# Nanobody variants against a PIN domain protein

Target, a PIN domain protein: MWLLDTNVLIECNKLETRPFKKSLTFTTILSLIEFPIASKYDEISVIYPSTIHYEQSFKNAVLLREKGNPLPTIDILIGTITVEKNLILVSNDIHFKSLQKIEPRLKIINSNVYIKNIQEL

Starting nanobody, numbered sequentially along the chain: EVQLVESGGGLVQPGGSLTLSCAASGFHVGSYPMAWYRQAPGKKRELVAYITPEGTTAYMDSVKGRFTISRDNAKNSVYLQMNSLRAEDTAVYYCAKIAYVLQNGDYLFRIYWGQGTLVTVSS

The two are predicted to dock like this:
């Protein structure tokens, strides 16, 4: 259901509540490489990019450059995986709005909304 | 319009079994996390089990090994098989759809509930 970026993982790691749910909370191996401490959470499902994610990320990178809004490779890939898996990206990074413009299926919520919503489960 | 209709509740002796059914309309059950919740008298509603669009399942600790959630996409239905029932399993059981909906440019978290079906486990 939810895909957490690296900064959201770092933020959630500071909480005692462990705001994660098995098979509903996801991250990418890319975010675990950036923040390996989060690997201790068995509740978090880890997504490994496939060939289709890299191919679609390249297409998205071309469109972003055409619009004058290039993003880092990791951000494009995270957003692309989010759409392909039909997940909701949890991020406080406003630069994902540039990706939303070329890919309207990208759904984004911020970390405080995520923490509130997962507690409601 | 989202509708969830539970059935299959009733009176059963300890150690018995029941199958709960949830017929869904207005959406495809395979596209959203689907869940069973229960609420015992005087207690908060609690998450019992859920199944993801990918088919992965999870259960609360007290029902692991006794309860099984399943989904039939062709019938647009979700099931809860309950075995080895105990008195503490007595509750109203609710089928639920877990979703975000777009409203006024924002994604709002919604849990859609059925009307519930009563399960009573008593001698």
């Amino acid at each position: 259901m939810w895909l957490l970026d690296t900064n959201v993982l770092i933020e959630c790691n500071k909480l005692e509540t462990r705001p994660f749910k098995k098979s509903l909370t996801f991250t990418t191996i890319l975010s675990l490489i950036e923040f390996p401490i989060a690997s201790k959470y068995d509740e978090i499902s880890v997504i490994y990019p496939s060939t289709i994610h890299y191919e679609q990320s390249f297409k998205n990178a071309v469109l972003l450059r055409e619009k004058g809004n290039p993003l880092p490779t990791i951000d494009i890939l995270i957003g692309t995986i989010t759409v392909e898996k039909n997940l909701i990206l949890v991020s406080n990074d406003i630069h994902f709005k540039s990706l939303q413009k070329i890919e309207p299926r990208l759904k984004i919520i911020n970390s405080n909304v995520y923490i509130k919503n997962i507690q409601e489960l | 319009e989202v509708q969830l209709v539970e059935s299959g509740g009733g009176l059963v002796q300890p150690g018995g079994s029941l199958t709960l059914s949830c017929a869904a309309s207005g959406f495809h059950v395979g596209s959203y996390p689907m869940a069973w919740y229960r609420q015992a008298p005087g207690k908060k509603r609690e998450l019992v089990a859920y199944i993801t669009p990918e088919g992965t399942t999870a259960y609360m600790d007290s029902v692991k090994g006794r309860f099984t959630i399943s989904r039939d996409n062709a019938k647009n239905s979700v099931y809860l098989q309950m075995n080895s029932l105990r008195a503490e399993d007595t509750a109203v059981y609710y089928c639920a759809k877990i979703a975000y909906v777009l409203q006024n440019g924002d994604y709002l978290f919604r849990i859609y509930w059925g009307q519930g079906t009563l399960v009573t486990v008593s001698s």

All structures and outcomes here are predicted, and none has been measured.

## CDR3 and the CDR2 flank

The first variant combines T56D, Y100G and F109V, and the calculation strongly disfavors it against the starting design, which remains the incumbent. In the binder's CDR3, Y100 lies against target M1, W2, I88, I109 and N117 and hydrogen-bonds to W2 and N117, while F109 covers target W2, N117, E120 and L121. T56 in CDR2 only grazes target S23. The variant cannot be placed reliably, plausibly because both rings are gone, though the substitutions cannot be judged separately.

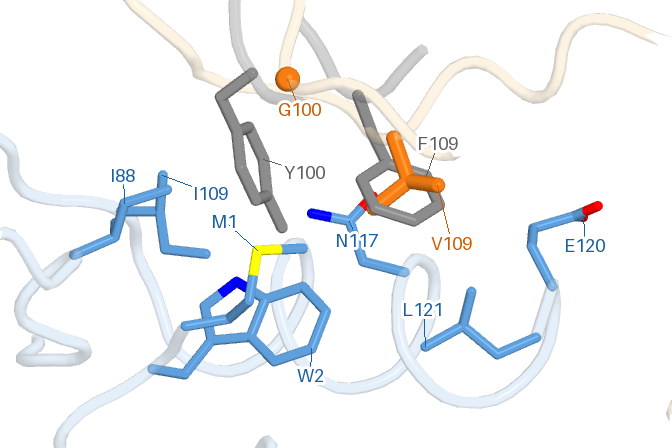
F109V and Y100G, with old side chains in gray, new ones in orange and target residues including W2, I88 and N117 in blue. Each close-up shows one of several predicted models, with close polar atoms joined by dashes; a bond that most other predictions lack is treated as absent in the text.

Y50I, E54D and Y107F together are also heavily disfavored. Y50 in CDR2 rests on target L24 and hydrogen-bonds to the backbone of target K22, a bond an isoleucine side chain cannot make. Y107 in CDR3 leans on target K107, and binder E54 has no lasting contact. No dependable complex emerges, so the missing bond is only a possible cause.

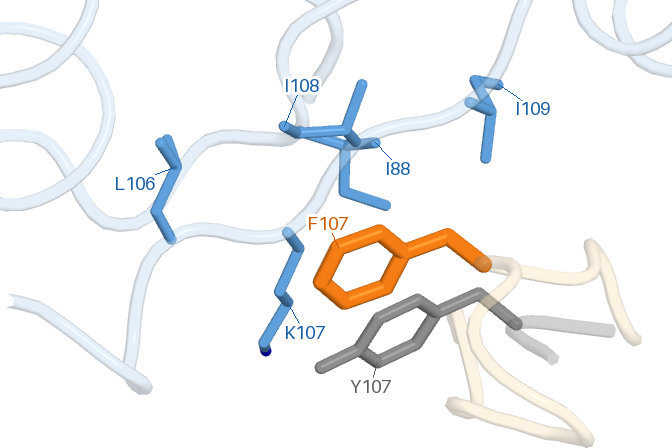
Y107F, overlaid on the incumbent's pose, near target I88, K107 and I109.

## CDR2 and the target's K22–L24 loop

A58N alone is strongly favored and becomes the incumbent. The alanine in CDR2 has no consistent contact, whereas asparagine reaches target K22 and hydrogen-bonds to target S23. A short amide appears to have both the reach and the polarity for this loop.

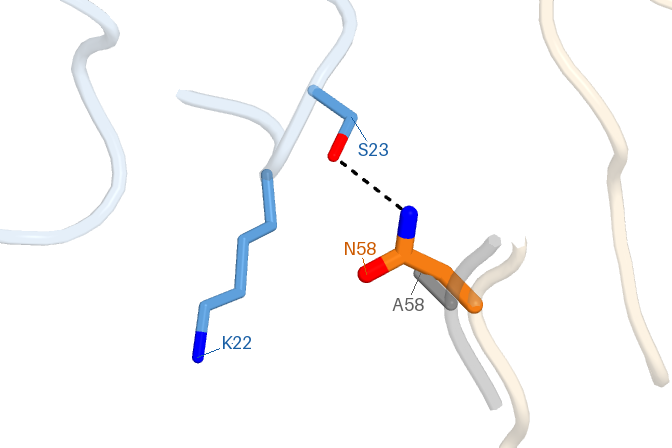
A58N beside target K22 and S23.

Changing the same position again, N58G, is disfavored by a wide margin. Glycine has no side chain to meet target K22 or bond to S23, and the prediction no longer settles on a binding mode. This supports a role for the asparagine, which stays.

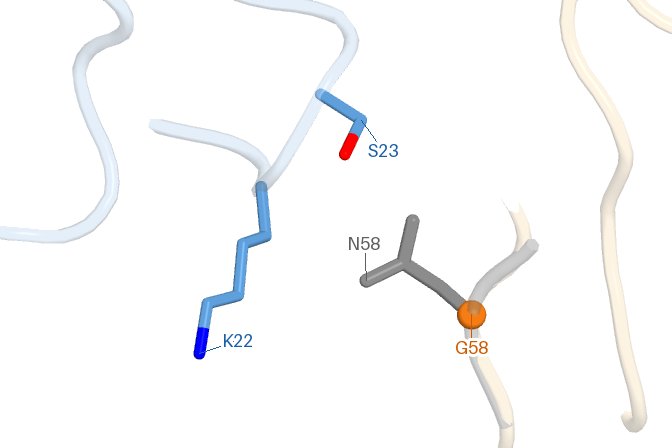
N58G, superposed on the incumbent's pose, with target K22 and S23.

The calculation sharply disfavors T52W. The small threonine in CDR2 sits against target S23, and the tryptophan variant has no trustworthy placement. An indole is probably too large for the space beside the loop.

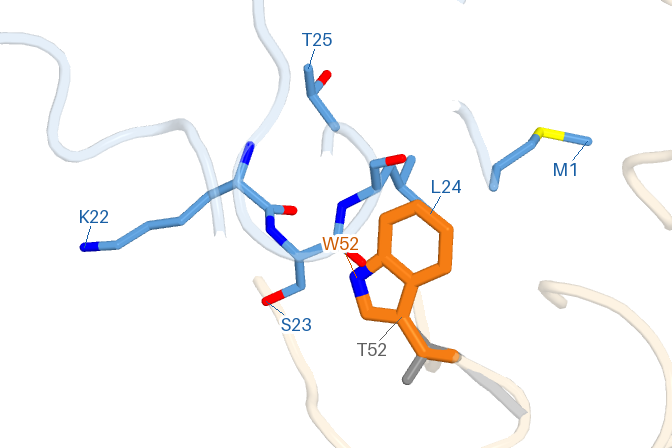
T52W, laid onto the incumbent's pose, near target K22, S23 and L24.

A variant with P33Y, Y50W and T52V is strongly disfavored as well. In the incumbent, P33 in CDR1 touches target M1 and L24, Y50 touches target K21 and L24 while bonding to the K22 backbone, and T52 meets target S23. The substitutions add bulk at 33 and 50 and remove the hydroxyls at 50 and 52. Without a reliable model, crowding and lost polarity cannot be told apart.

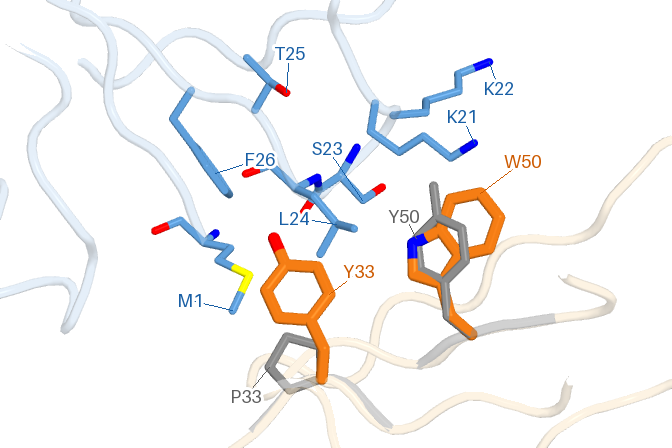
Y50W and P33Y, overlaid on the incumbent's pose, with target M1, K21, K22 and L24.

## CDR3 and the surface around target W2

T52H, Y100L and Y107R form a heavily disfavored set. Histidine enlarges the binder residue beside target S23, leucine gives up the tyrosine's hydrogen bonds to target W2 and N117, and arginine would bring positive charge near target K107. Any of these could matter, but the complex is too uncertain to show which.

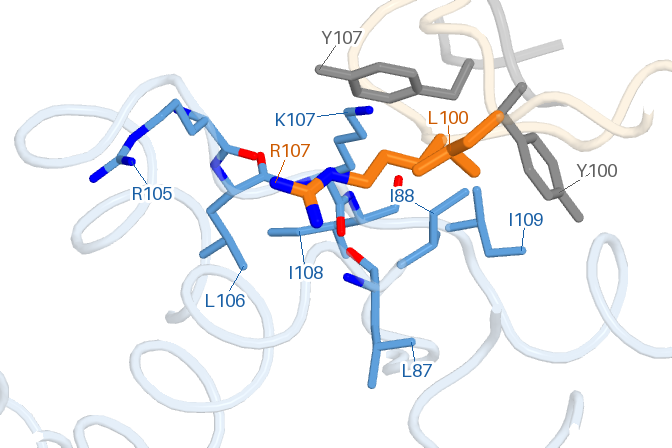
Y100L and Y107R, superposed on the incumbent's pose, near target I88, K107 and I109.

On its own, F109P is strongly disfavored. The phenylalanine spans target W2 and the C-terminal residues N117, E120 and L121, and with proline there is no convincing docked structure. Proline removes the aromatic surface, restricts the backbone and lacks an amide hydrogen, so the damage may extend to the shape of CDR3.

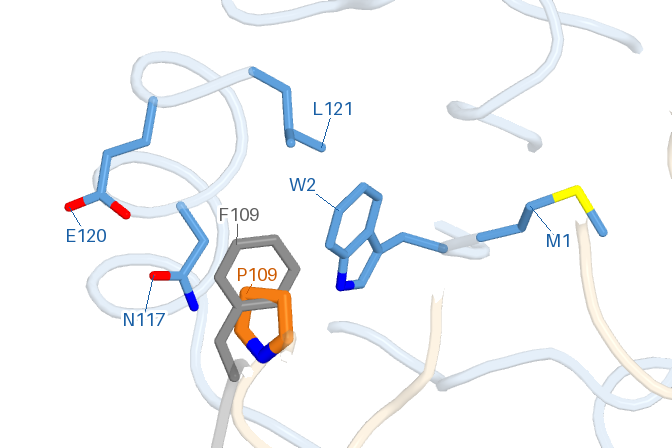
F109P with target W2, N117, E120 and L121.

The single substitution Y100V is also disfavored by a large margin. Valine still touches target W2 and I88, but loses M1, I109 and N117 along with the tyrosine's hydrogen bonds. Elsewhere, binder I98 leaves target M1 and binder F109 leaves target E120. New contacts from binder L47 to target L121 and binder Y107 to target I109 do not compensate. Valine seems too short to fill this site.

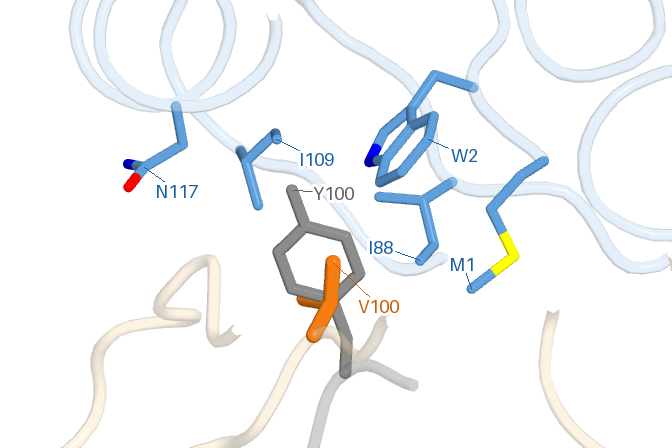
Y100V among target M1, W2, I88, I109 and N117.

## Target M1, L24 and the K107–I109 strand

P33L, T56D and Y107L are favored together, and all three pass into the incumbent. L33 keeps the proline's contacts with target M1 and L24, and D56 lies against target S23 as the threonine does. L107 holds target K107 and adds I109, while binder I98 loses touch with target M1. Broader nonpolar contact along the strand may help, but no substitution is isolated.

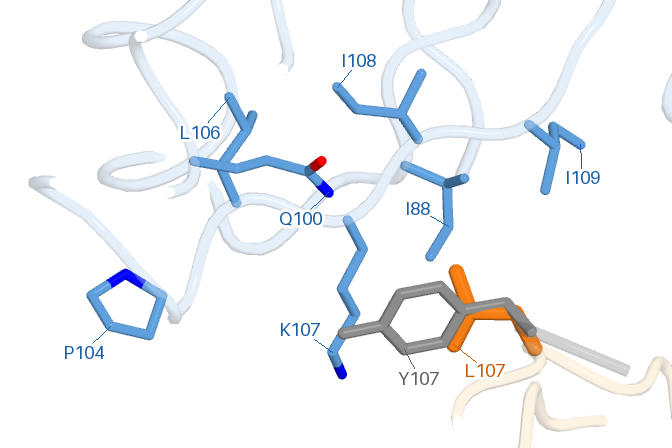
Y107L next to target I88, K107 and I109.

The calculation favors Y100I, L107Y and F109V over that design, making this variant the incumbent. I100 retains target M1, W2 and I88 but gives up I109, N117 and the tyrosine's hydrogen bonds. The restored Y107 covers target I88, K107 and I109, and V109 keeps target W2, N117 and E120 while losing L121. Both Y107 and V109 now form backbone hydrogen bonds to target N117. Binder D106 also gains contact with target V113, and binder N58 with target K22.

CDR3 seems to resettle so that its backbone takes over the bonding to N117. Isoleucine here reaches target M1, which the valine of Y100V does not, though the backgrounds differ. F109V and T56D both appear in the disfavored first variant, so a combination's outcome need not apply to each member.

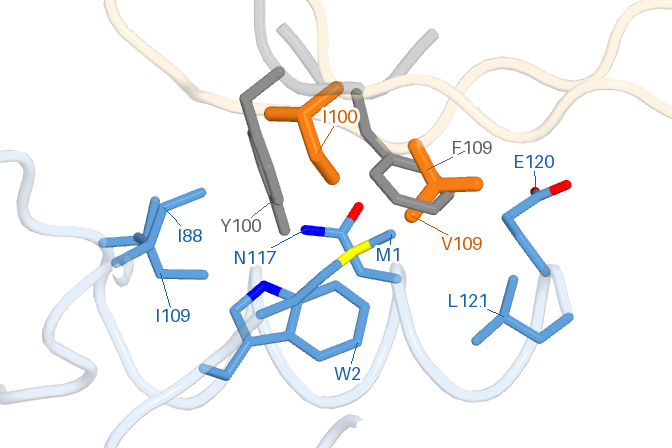
Y100I and F109V with target M1, W2, I88, N117 and E120.

## The K22–L24 loop and the M1–W2–I88 patch

Y50L, N58S and I100M are disfavored relative to this incumbent. L50 stays on target L24 but loses the bond to the K22 backbone, and S58 touches target K22 without bonding to S23. M100 meets the same target residues as isoleucine. The lost CDR2 hydrogen bonds are the likeliest explanation, although a cost from the flexible methionine is not excluded.

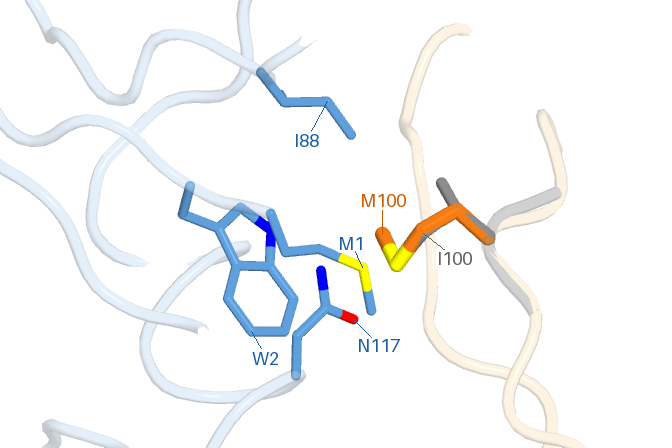
I100M with target M1, W2, I88 and N117.

With Y50D, N58L and I98F, the design is strongly disfavored. The nanobody shifts on the target: D50 bonds to target S23 in place of the tyrosine's hold on K22 and L24, and L58 merely brushes S23, with no hydrogen bond. Position 98 in CDR3 trades target L121 for M1 and L24, both of which binder L33 loses, and framework Y37 parts from target L121. Binder L108, V109 and I111 pick up target N117, M1 and L121 respectively, apparently too little to offset the disruption.

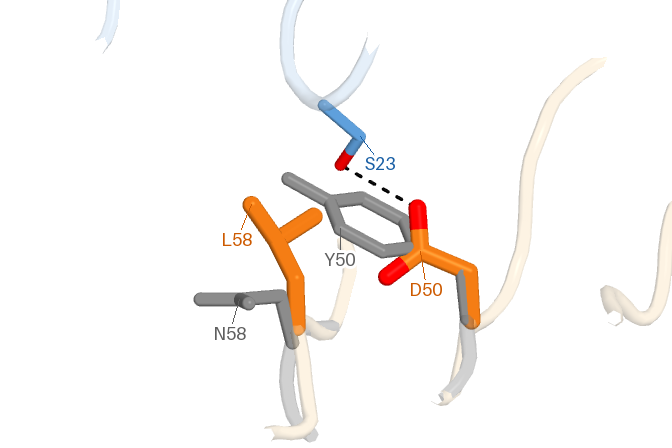
Y50D and N58L near target S23, with the incumbent laid onto the variant's pose.

The combination of N58W, I98V and I100Y is heavily disfavored. W58 only skims target K22 and loses the bond to S23, while V98 keeps target L121. Y100 contacts target W2 and I88 and bonds to the M1 backbone, without recovering its earlier bonds to W2 and N117. Binder L33 loses target M1, and binder I111 gains target E120. Since earlier incumbents accommodate Y100, the loss of N58 is a reasonable suspect, though tyrosine may also suit the altered CDR3 less well.

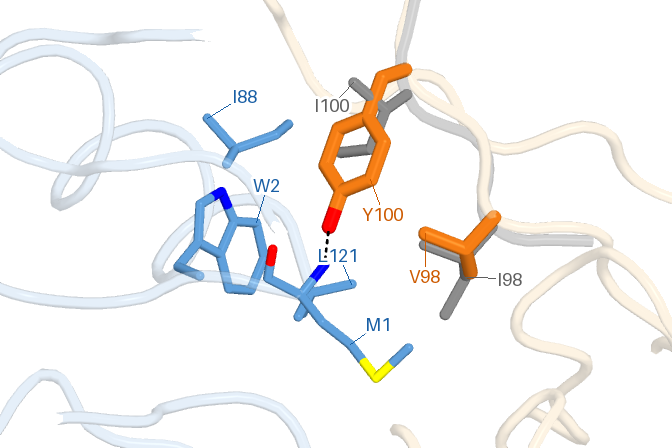
I100Y and I98V with target M1, W2, I88 and L121.

L33F, I100L and L108F are jointly disfavored by the calculation. F33 keeps target M1 and L24, and L100 keeps target M1, W2 and I88. In CDR3, position 108 exchanges glancing contact with target V113 and N117 for firmer contact with V113 and K116, while binder Y37 loses target L121. Beyond that loss, the contacts do little to explain the result.

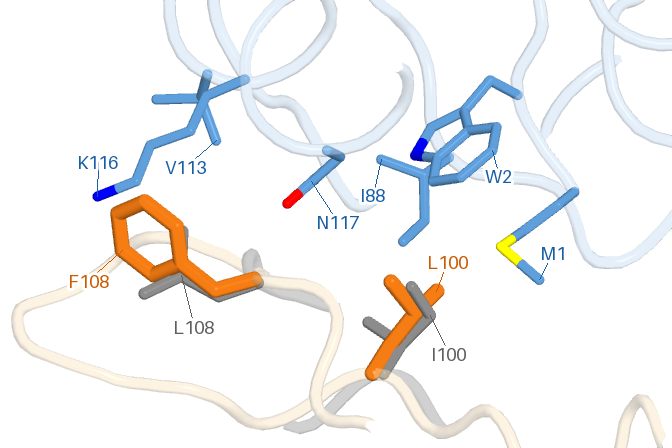
I100L and L108F with target W2, I88, V113 and K116.

## The whole interface

The best design of the series carries P33L, T56D, A58N, Y100I and F109V. It is strongly favored over the start, and its interface is predicted with confidence.

Its sequence: EVQLVESGGGLVQPGGSLTLSCAASGFHVGSYLMAWYRQAPGKKRELVAYITPEGDTNYMDSVKGRFTISRDNAKNSVYLQMNSLRAEDTAVYYCAKIAIVLQNGDYLVRIYWGQGTLVTVSS

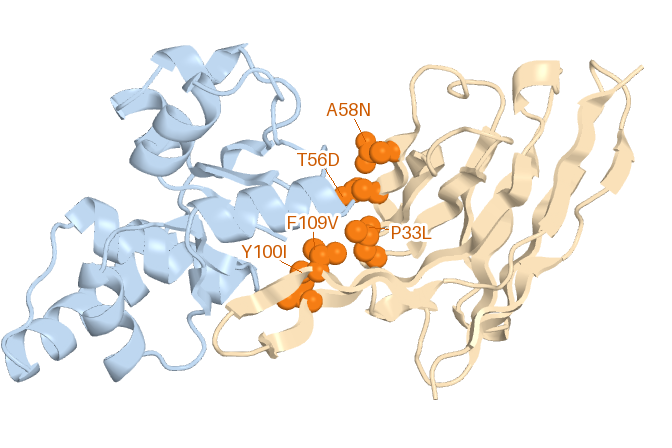
The final complex, with the target in pale blue, the binder in pale orange and side chains that differ from the start as orange spheres.

At the target's K22–L24 loop, the predictions favor hydrogen-bonding side chains in CDR2: tyrosine at binder position 50 for the K22 backbone, and asparagine at 58 for S23. The asparagine has the most direct support, from single substitutions. A small threonine at 52 and aspartate at 56 are compatible with this arrangement.

On the nonpolar surface they favor medium aliphatic side chains: binder L33 on target M1 and L24, I100 on target M1, W2 and I88, and I98 joining Y37 on target L121. Binder Y107 covers the target's K107–I109 strand, V109 lies on target W2, and both make backbone bonds to target N117. Most of these preferences rest on combined substitutions.

The calculation argues against tryptophan at 52, glycine at 58, valine at 100 and proline at 109, each tested alone, and against combinations that sacrifice the hydrogen bonds of Y50 or N58.